# A nanobody against a YgjP-like metallopeptidase domain

The target is a YgjP-like metallopeptidase domain-containing protein from Bacillota, and the sequence shown may cover only one domain. The binder is a nanobody of 118 residues. All structures and binding changes here come from a computational model that evaluates predicted interfaces, and none is measured.

Target sequence: MTNQLEDLQINIIYSKRKTISIELRMDELIVRAPKGMSRYEINKFLSEKQSWIEKHLAKLQEQRSALEQLPPFTMDEIRKLAAQALISIPEKVKKYAPIVGVSYGRITIRNQRSRWGSCSGKGNLNFNCLLMLFPDDVIDYVVVHELCHRKYMNHSADFYAEVERVFPEYRRCQKWLKENGWVYISRLP

Starting nanobody: QVQLVESGGGLVQPGGSLRLSCVDSRSPLFRIRQNWYRQAPGKERELVAALTFGVITNYADSVKGRFTISRDNAKNTVYLQMRDLKPEDTAVYYCNLILLDNSGGSPWGQGTQVTVSS

This is the structural model for those sequences.
């Protein structure tokens, strides 16, 4: 039996540009390079930046580890997050509903382990209070996502086309949620 | 050309410790990942530990908590600290490198023998 260990992916993206740039994420190193740049030239650049890359990756890993080890939320903290959500989320729904072109019913703030939001057939919207801990654009994405269920109740191609029409950068927010959102669930009592 | 030299193996009793070293004489290439593999007689070579970008560590389940991979950049050396050694850890241990530039590849050295026996 062969043991296979997971590692960080390096993605080299060639484009019309004059300089190399690097972007570090938790699961990948993205290298954006001019078209036609040799692998030797990329290797030399990365080697010159190796200490910088390693130091910044260590910082990202430390931040992730610290977040995963935070103590469970107290009930008072949850109540505070819910109170913040009751102010912030209705304002975002009011902003995006006319852009999506839909109406909506009751907005309810929940403390759930299974989802960030939902939309009933009657247009009642539910949102997780933990959203208040997310970047503002990710909160917006979740709001737009649930409003789009007023048009499409499933996750069809038409549904995501509507999400993209309203929120063109939704894939970045989707990725953020996949990578980061569930860490906060571990802190629910 | 990448040339890797493993050392630090030997005979040790169960529960003992060894630190293996892997010296990499080639510079200045960007090192993506440094690996330790092992191969027991009659068995396939297996990955034991990996160090990616000098930071991210991965271990085979059979060695988690007992083995630690690390690196000293000033010495161009990768280490495998082995603790609580068991007879099933007996093998020839090899290091290799994954480089961005695939010329020369990741050739296997002669390895270093670890024998755990009472």
């Amino acid at each position: 039996m062969t043991n296979q260990l997971e590692d960080l992916q390096i993605n080299i993206i060639y484009s019309k540009r004059k300089t190399i740039s690097i972007e570090l994420r938790m699961d990948e190193l993205i290298v954006r390079a001019p078209k036609g740049m040799s692998r030797y030239e990329i290797n030399k650049f990365l080697s010159e930046k190796q200490s910088w890359i390693e130091k910044h990756l260590a910082k990202l890993q430390e931040q992730r580890s610290a977040l995963e080890q935070l103590p469970p939320f107290t009930m008072d903290e949850i109540r505070k997050l819910a109170a913040q959500a009751l102010i912030s989320i209705p304002e975002k729904v009011k902003k995006y509903a006319p852009i999506v072109g839909v109406s909506y019913g009751r907005i309810t703030i929940r403390n759930q382990r299974s989802r960030w939001g939902s939309c009933s057939g009657k247009g009642n919207l539910n949102f997780n209070c933990l959203l208040m801990l997310f970047p503002d654009d990710v909160i917006d994405y979740v709001v737009v996502h649930e409003l789009c269920h007023r048009k499409y109740m499933n996750h069809s191609a038409d549904f995501y086309a509507e999400v993209e029409r309203v929120f063109p950068e939704y894939r970045r927010c989707q990725k953020w949620l996949k990578e980061n959102g569930w860490v906060y669930i571990s802190r629910l009592p | 050309q990448v040339q890797l030299v493993e050392s630090g193996g030997g005979l040790v009793q169960p529960g003992g410790s060894l630190r293996l070293s892997c010296v990499d004489s080639r510079s200045p290439l960007f090192r993506i990942r440094q690996n330790w593999y092992r191969q027991a007689p009659g068995k396939e070579r297996e990955l034991v530990a990996a160090l990616t970008f000098g930071v991210i560590t991965n271990y085979a389940d059979s060695v988690k908590g007992r083995f630690t991979i690390s690196r000293d950049n000033a010495k161009n050396t990768v280490y495998l600290q082995m603790r609580d050694l068991k007879p099933e850890d007996t093998a020839v241990y090899y290091c290799n490198l994954i480089l961005l530039d695939n010329s020369g590849g990741s050739p296997w050295g002669q390895g270093t023998q670890v024998t755990v026996s009472s």

Residues are numbered sequentially along each chain, without an antibody numbering scheme.

The starting design lies across a helical stretch of the target and the neighbouring strands and N-terminal loop. In its CDR1 loop, F30 rests against target L46, S47, Q50 and I53, while the backbones of P28, F30 and R31 hydrogen-bond to target S47, N43 and Q50, respectively. In CDR2, F53 meets target L8, I10, L29 and L57, and V55 and I56 lie along the helix. From CDR3, L100 reaches target I42 and N43. Salt bridges join binder R33 to target D7 and framework R71 to target E54.

Each variant is compared with the parent sequence, the best design at that point.

## 1. Positions 29, 59 and 100

The mutations are L to K at position 29, Y to P at position 59 and L to R at position 100. Predicted binding is weaker, and the variant has no reliable pose.

In the parent, binder L29 lies against target N43, L100 against I42 and N43, and Y59 only grazes L5. Arginine may suit the partly nonpolar site at 100 poorly, and proline may distort the backbone, but their effects cannot be separated. The parent is kept.

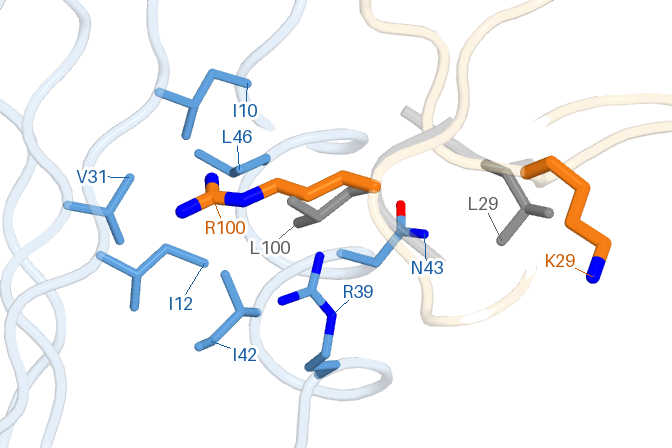
L to R at 100 and L to K at 29, overlaid on the parent's pose near target R39, I42 and N43, with old side chains gray, new ones orange and target residues blue. In every panel, a dashed line is a polar contact in that particular model; the text follows the consensus of the predictions, so the two can differ.

## 2. Positions 58 and 59

With N to K at position 58 and Y to F at position 59, the modelled interface improves.

Binder N58 loses its contact with target L5, and neither new residue touches the target consistently. Instead, binder V55 gains target Q61 and I56 gains L5. Lysine may complement the nearby acidic E6 and D7 of the target, although the contacts do not establish this. Both mutations enter the parent sequence.

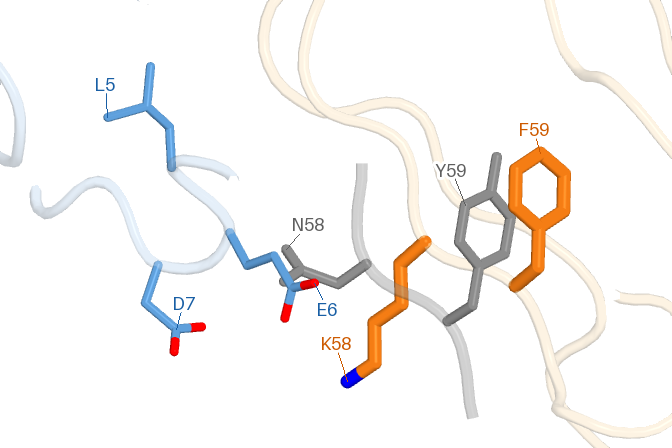
N to K at 58 and Y to F at 59, with target L5, E6 and D7.

## 3. Positions 30 and 101

Combining F to V at position 30 with D to N at position 101 is predicted to be strongly deleterious, leaving the binder's placement uncertain.

The parent's F30 spans target L29, L46, S47, Q50 and I53, whereas D101 merely brushes N43. Valine is probably too short to cover the ring's surface, though the second mutation may contribute. Neither is retained.

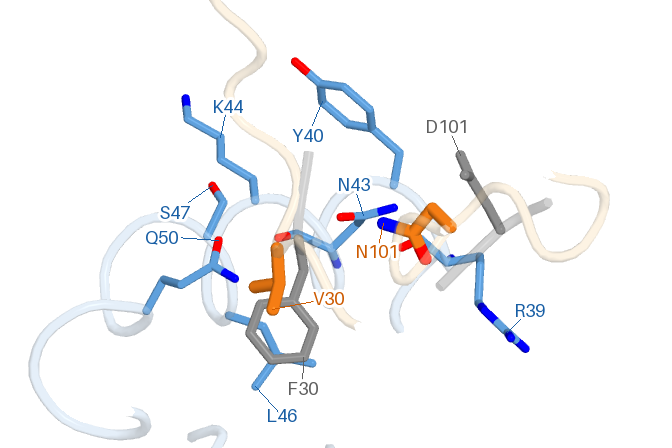
F to V at 30 and D to N at 101, overlaid on the parent's pose near target N43, L46, S47 and Q50.

## 4. Positions 30, 31 and 56

This variant carries F to R at position 30, R to Y at position 31 and I to L at position 56. Together they are predicted to diminish binding, and no dependable pose emerges.

Besides replacing the ring at 30 with a charge, the mutations alter binder R31, whose backbone bonds to target Q50, and I56, which contacts target L5 and E6. Any of these could matter. The parent stands.

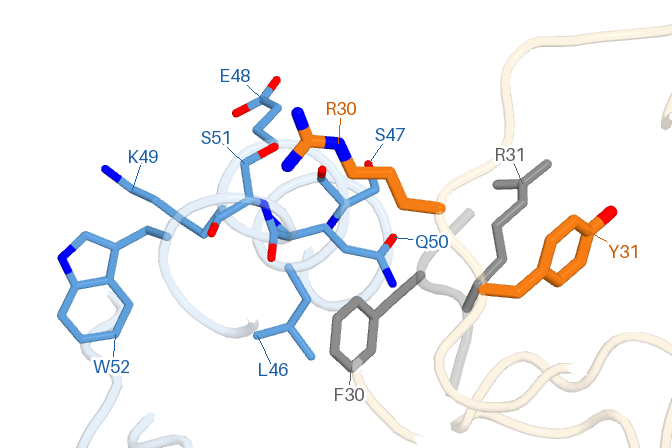
F to R at 30 and R to Y at 31, overlaid on the parent's pose near target L46, S47 and Q50.

## 5. Position 28

Changing P to G at position 28 is predicted to be neutral.

In this parent, proline has only glancing contacts with target N43, K44 and S47, and glycine keeps a faint one with S47. The ring apparently contributes little. The mutation is not adopted here.

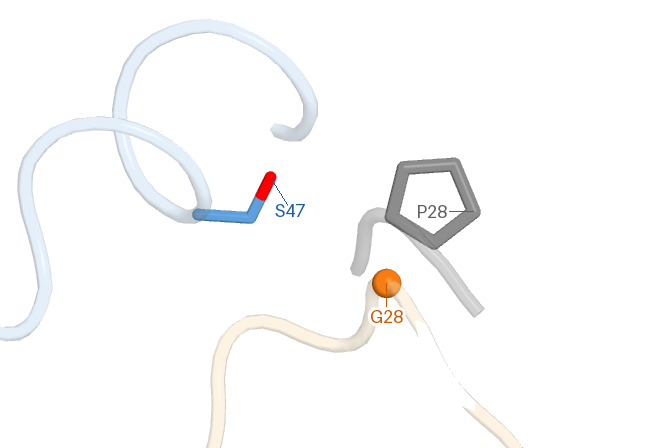
P to G at 28, with target S47.

## 6. Position 53

The single mutation F to L at position 53 is predicted to boost binding.

Leucine keeps phenylalanine's contacts with target L8 and L57 but gives up I10. Elsewhere, binder I56 trades target L5 for D7, and L100 trades I10 for I12 while losing a backbone hydrogen bond to R39. A smaller hydrophobic side chain may let the surrounding loops settle more comfortably, so fit can outweigh size. L53 is carried forward.

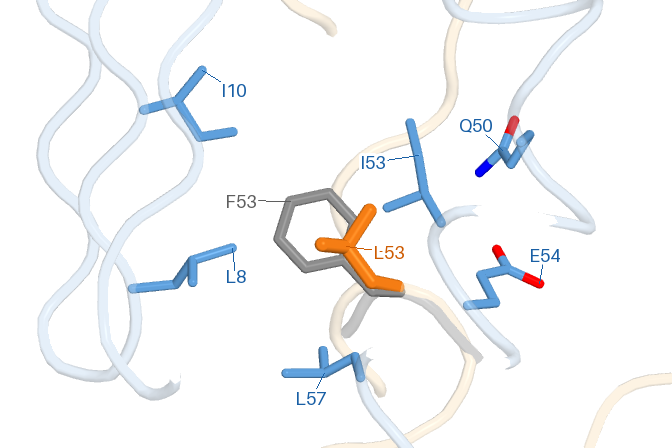
F to L at 53, with target L8, I10, I53 and L57.

## 7. Positions 53, 55 and 56

The mutations are L to Y at position 53, V to M at position 55 and I to L at position 56. The modelled interface deteriorates sharply, and the pose becomes unreliable.

In the parent, all three residues touch target L57, with V55 also reaching E54, A58 and Q61. Tyrosine and methionine add bulk that may crowd this shared surface, but no single cause is isolated. The variant is set aside.

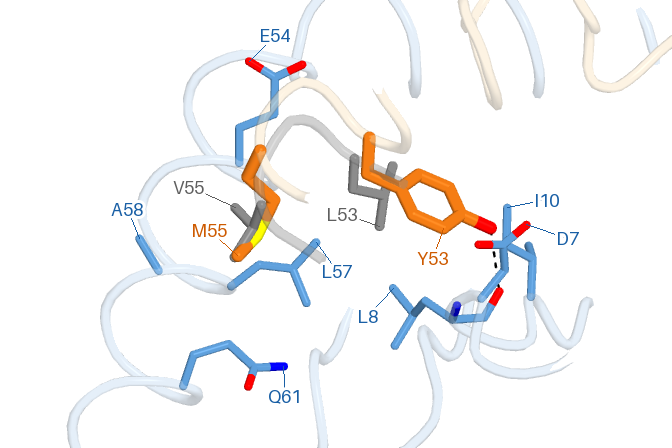
L to Y at 53 and V to M at 55, with target L8, E54, L57, A58 and Q61.

## 8. Position 29

After L to I at position 29, predicted binding is essentially unchanged.

Leucine rests against target N43, while isoleucine lightly skims N43, S47 and Q50. This polar surface seems indifferent to which of the two it meets. Leucine stays.

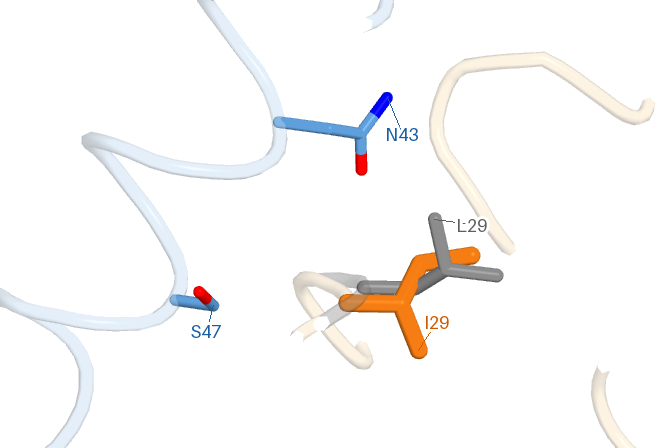
L to I at 29, with target N43 and S47.

## 9. Position 30

With F to T at position 30, predicted binding is much weaker, and the model cannot place the binder with confidence.

This variant isolates the loss of the phenylalanine. Small, polar threonine presumably cannot bridge target L29, L46 and I53, and the backbone hydrogen bond to N43 may depend on that anchoring. F30 remains.

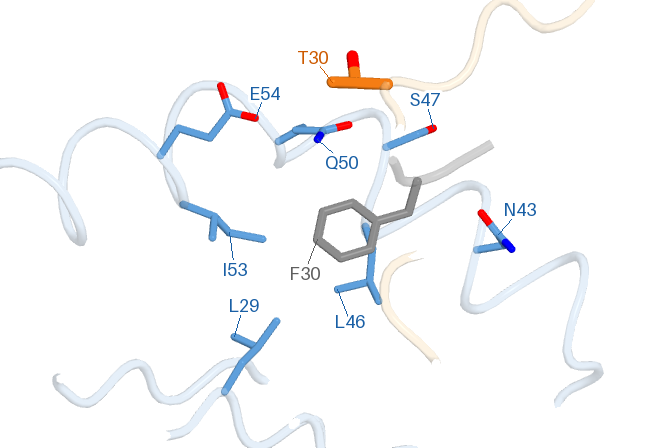
F to T at 30, overlaid on the parent's pose near target L29, L46, Q50 and I53.

## 10. Position 32

The mutation I to T at position 32 is predicted to be deleterious.

Threonine still touches target I10, but binder I56 loses D7, and a salt bridge that K58 makes with target E6 in this parent disappears. A hydroxyl is probably a poorer partner for I10 than a hydrocarbon, and the disturbance seems to spread to CDR2. Isoleucine is kept.

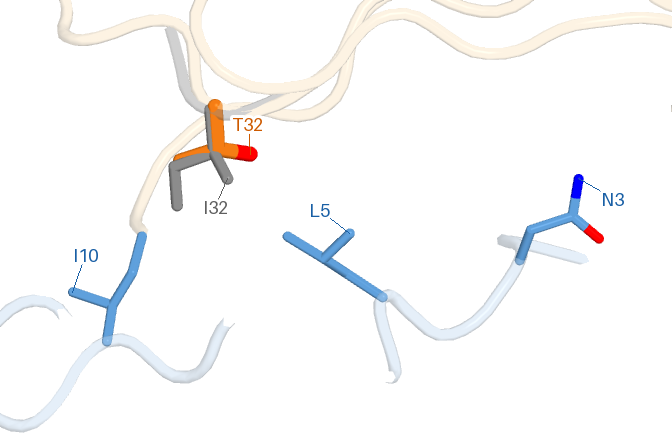
I to T at 32, with target N3, L5 and I10.

## 11. Positions 29, 30 and 33

Here L to A at position 29 accompanies F to R at position 30 and R to K at position 33. The combination is predicted to diminish binding greatly and yields no trustworthy pose.

Losing F30 is a plausible cause, given the threonine variant. However, alanine also offers less surface to target N43, and lysine may not reproduce arginine's salt bridge with target D7. None is carried forward.

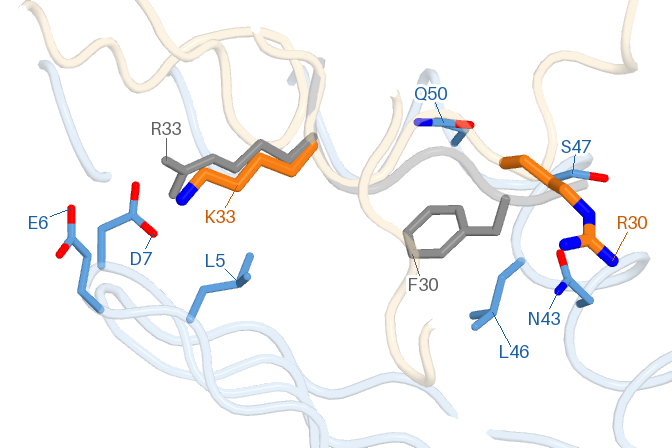
F to R at 30 and R to K at 33, overlaid on the parent's pose near target D7, L46 and Q50.

## 12. Position 31

On changing R to A at position 31, the modelled interface deteriorates markedly.

The backbone hydrogen bond to target Q50 is lost, and binder N73 engages Q50 instead. Binder F30 gains a backbone bond to S47 but leaves target L29, and V55 leaves Q61. Since alanine has the same backbone groups, the arginine side chain may act indirectly by holding CDR1 in shape. R31 stays.

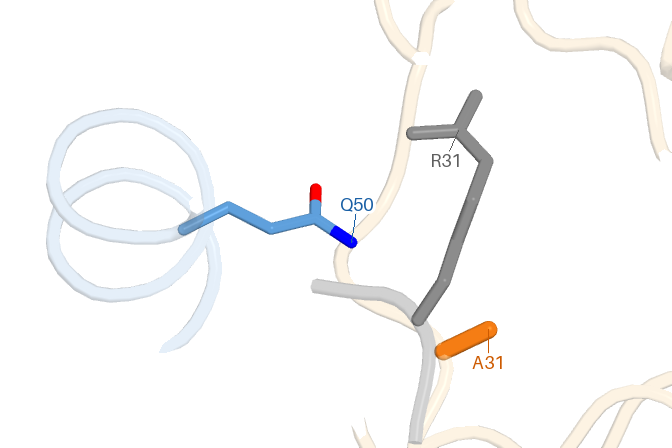
R to A at 31, with target Q50.

## 13. Positions 29, 52 and 100

The variant combines L to W at position 29, T to F at position 52 and L to F at position 100. Predicted binding is weaker.

Binder W29 adds target Y40, and F100 adds R39 and I42 along with a backbone hydrogen bond to R39. However, F52 replaces threonine's hydrogen bond to target D7 with packing against D7 and L8, while V55 loses Q61 and I56 loses D7. The cost may lie in CDR2, although the mutations are not separated. The parent is unchanged.

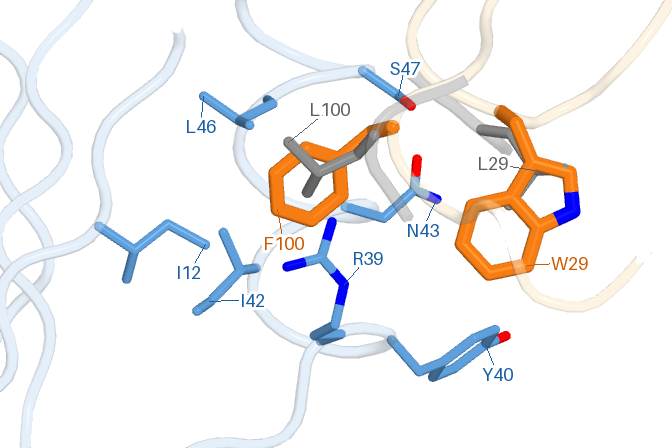
L to F at 100 and L to W at 29, with target I12, R39, Y40, I42 and N43.

## 14. Positions 28, 100 and 101

Together, P to G at position 28, L to F at position 100 and D to L at position 101 are predicted to be beneficial.

Binder G28 forms a backbone hydrogen bond to target N43, where proline made only light contact. F100 keeps leucine's contacts with target I12, N43 and L46, and again adds I42, R39 and the backbone bond to R39. Whereas D101 only grazed target R39, L101 lies against R39, Y40 and N43. Binder T52 also gains packing with target D7.

Broader nonpolar coverage by CDR3 plausibly helps, since even arginine and tyrosine offer carbon-rich surfaces. The credit belongs to the combination, and all three mutations join the parent sequence.

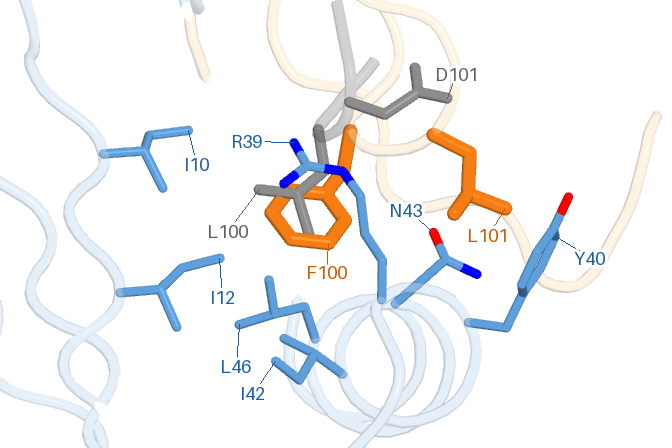
L to F at 100 and D to L at 101, with target I12, R39, Y40, I42, N43 and L46.

## 15. Positions 30 and 100

With F to I at position 30 and F to Y at position 100, predicted binding is far weaker and the pose is in doubt.

Both parent rings contact target L46. Isoleucine is hydrophobic but lacks the flat reach of F30, and tyrosine may push a hydroxyl toward target I12 and I42. Either could be responsible, and both phenylalanines are retained.

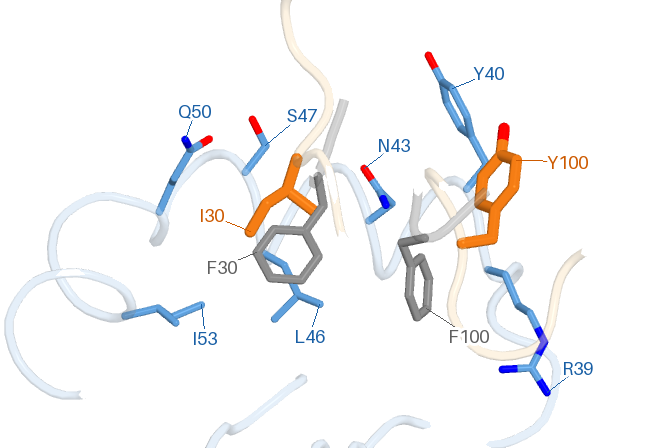
F to I at 30 and F to Y at 100, with target R39, N43, L46, Q50 and I53.

## 16. Position 32

Substituting I to L at position 32 leaves predicted binding about the same.

Leucine keeps the contact with target I10 and exchanges L5 for N3. Taken with the threonine result, this suggests that nonpolar character matters more here than branching. The parent is kept.

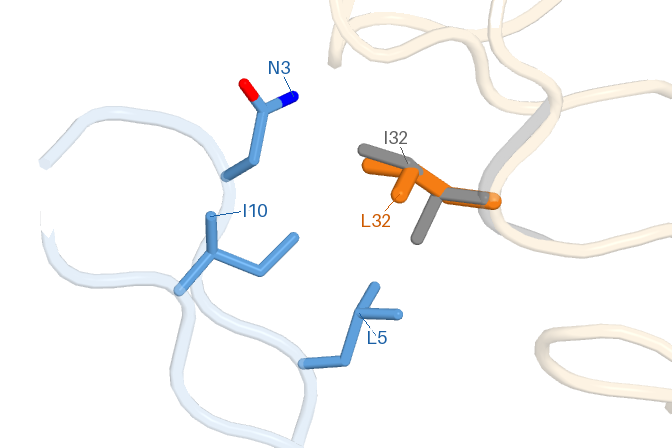
I to L at 32, with target N3, L5 and I10.

## What the target asks of a binder

The best design is variant 14, with a confidently modelled interface and much stronger predicted binding than the start. It carries P to G at 28, F to L at 53, N to K at 58, Y to F at 59, L to F at 100 and D to L at 101.

Final nanobody: QVQLVESGGGLVQPGGSLRLSCVDSRSGLFRIRQNWYRQAPGKERELVAALTLGVITKFADSVKGRFTISRDNAKNTVYLQMRDLKPEDTAVYYCNLILFLNSGGSPWGQGTQVTVSS

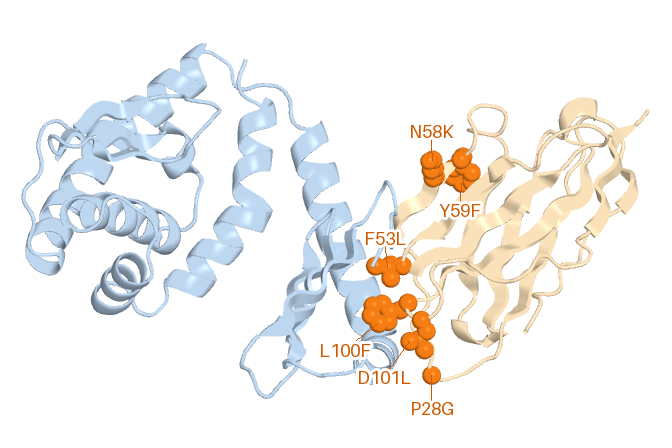
The final complex, with the target pale blue, the binder pale orange and side chains that differ from the start as orange spheres.

The predictions favor phenylalanine at binder position 30, against target L29, L46 and I53, with arginine beside it at 31. They favor leucine over phenylalanine at 53, facing target L8 and L57, and isoleucine or leucine at 32, facing I10. In CDR3, F100 and L101 cover the target's I12 and the helix from R39 to L46, with support only in combination with G28.

Around these nonpolar contacts, the favored design keeps CDR1 backbone bonds to target N43 and Q50 and a hydrogen bond from T52 to D7. Binder R33, K58 and R71 pair with target D7, E6 and E54, respectively, though none is tested alone.

The predictions argue against replacing F30, truncating R31 or putting a polar residue such as threonine at 32. More tentatively, they also disfavor added bulk at binder positions 52, 53 and 55.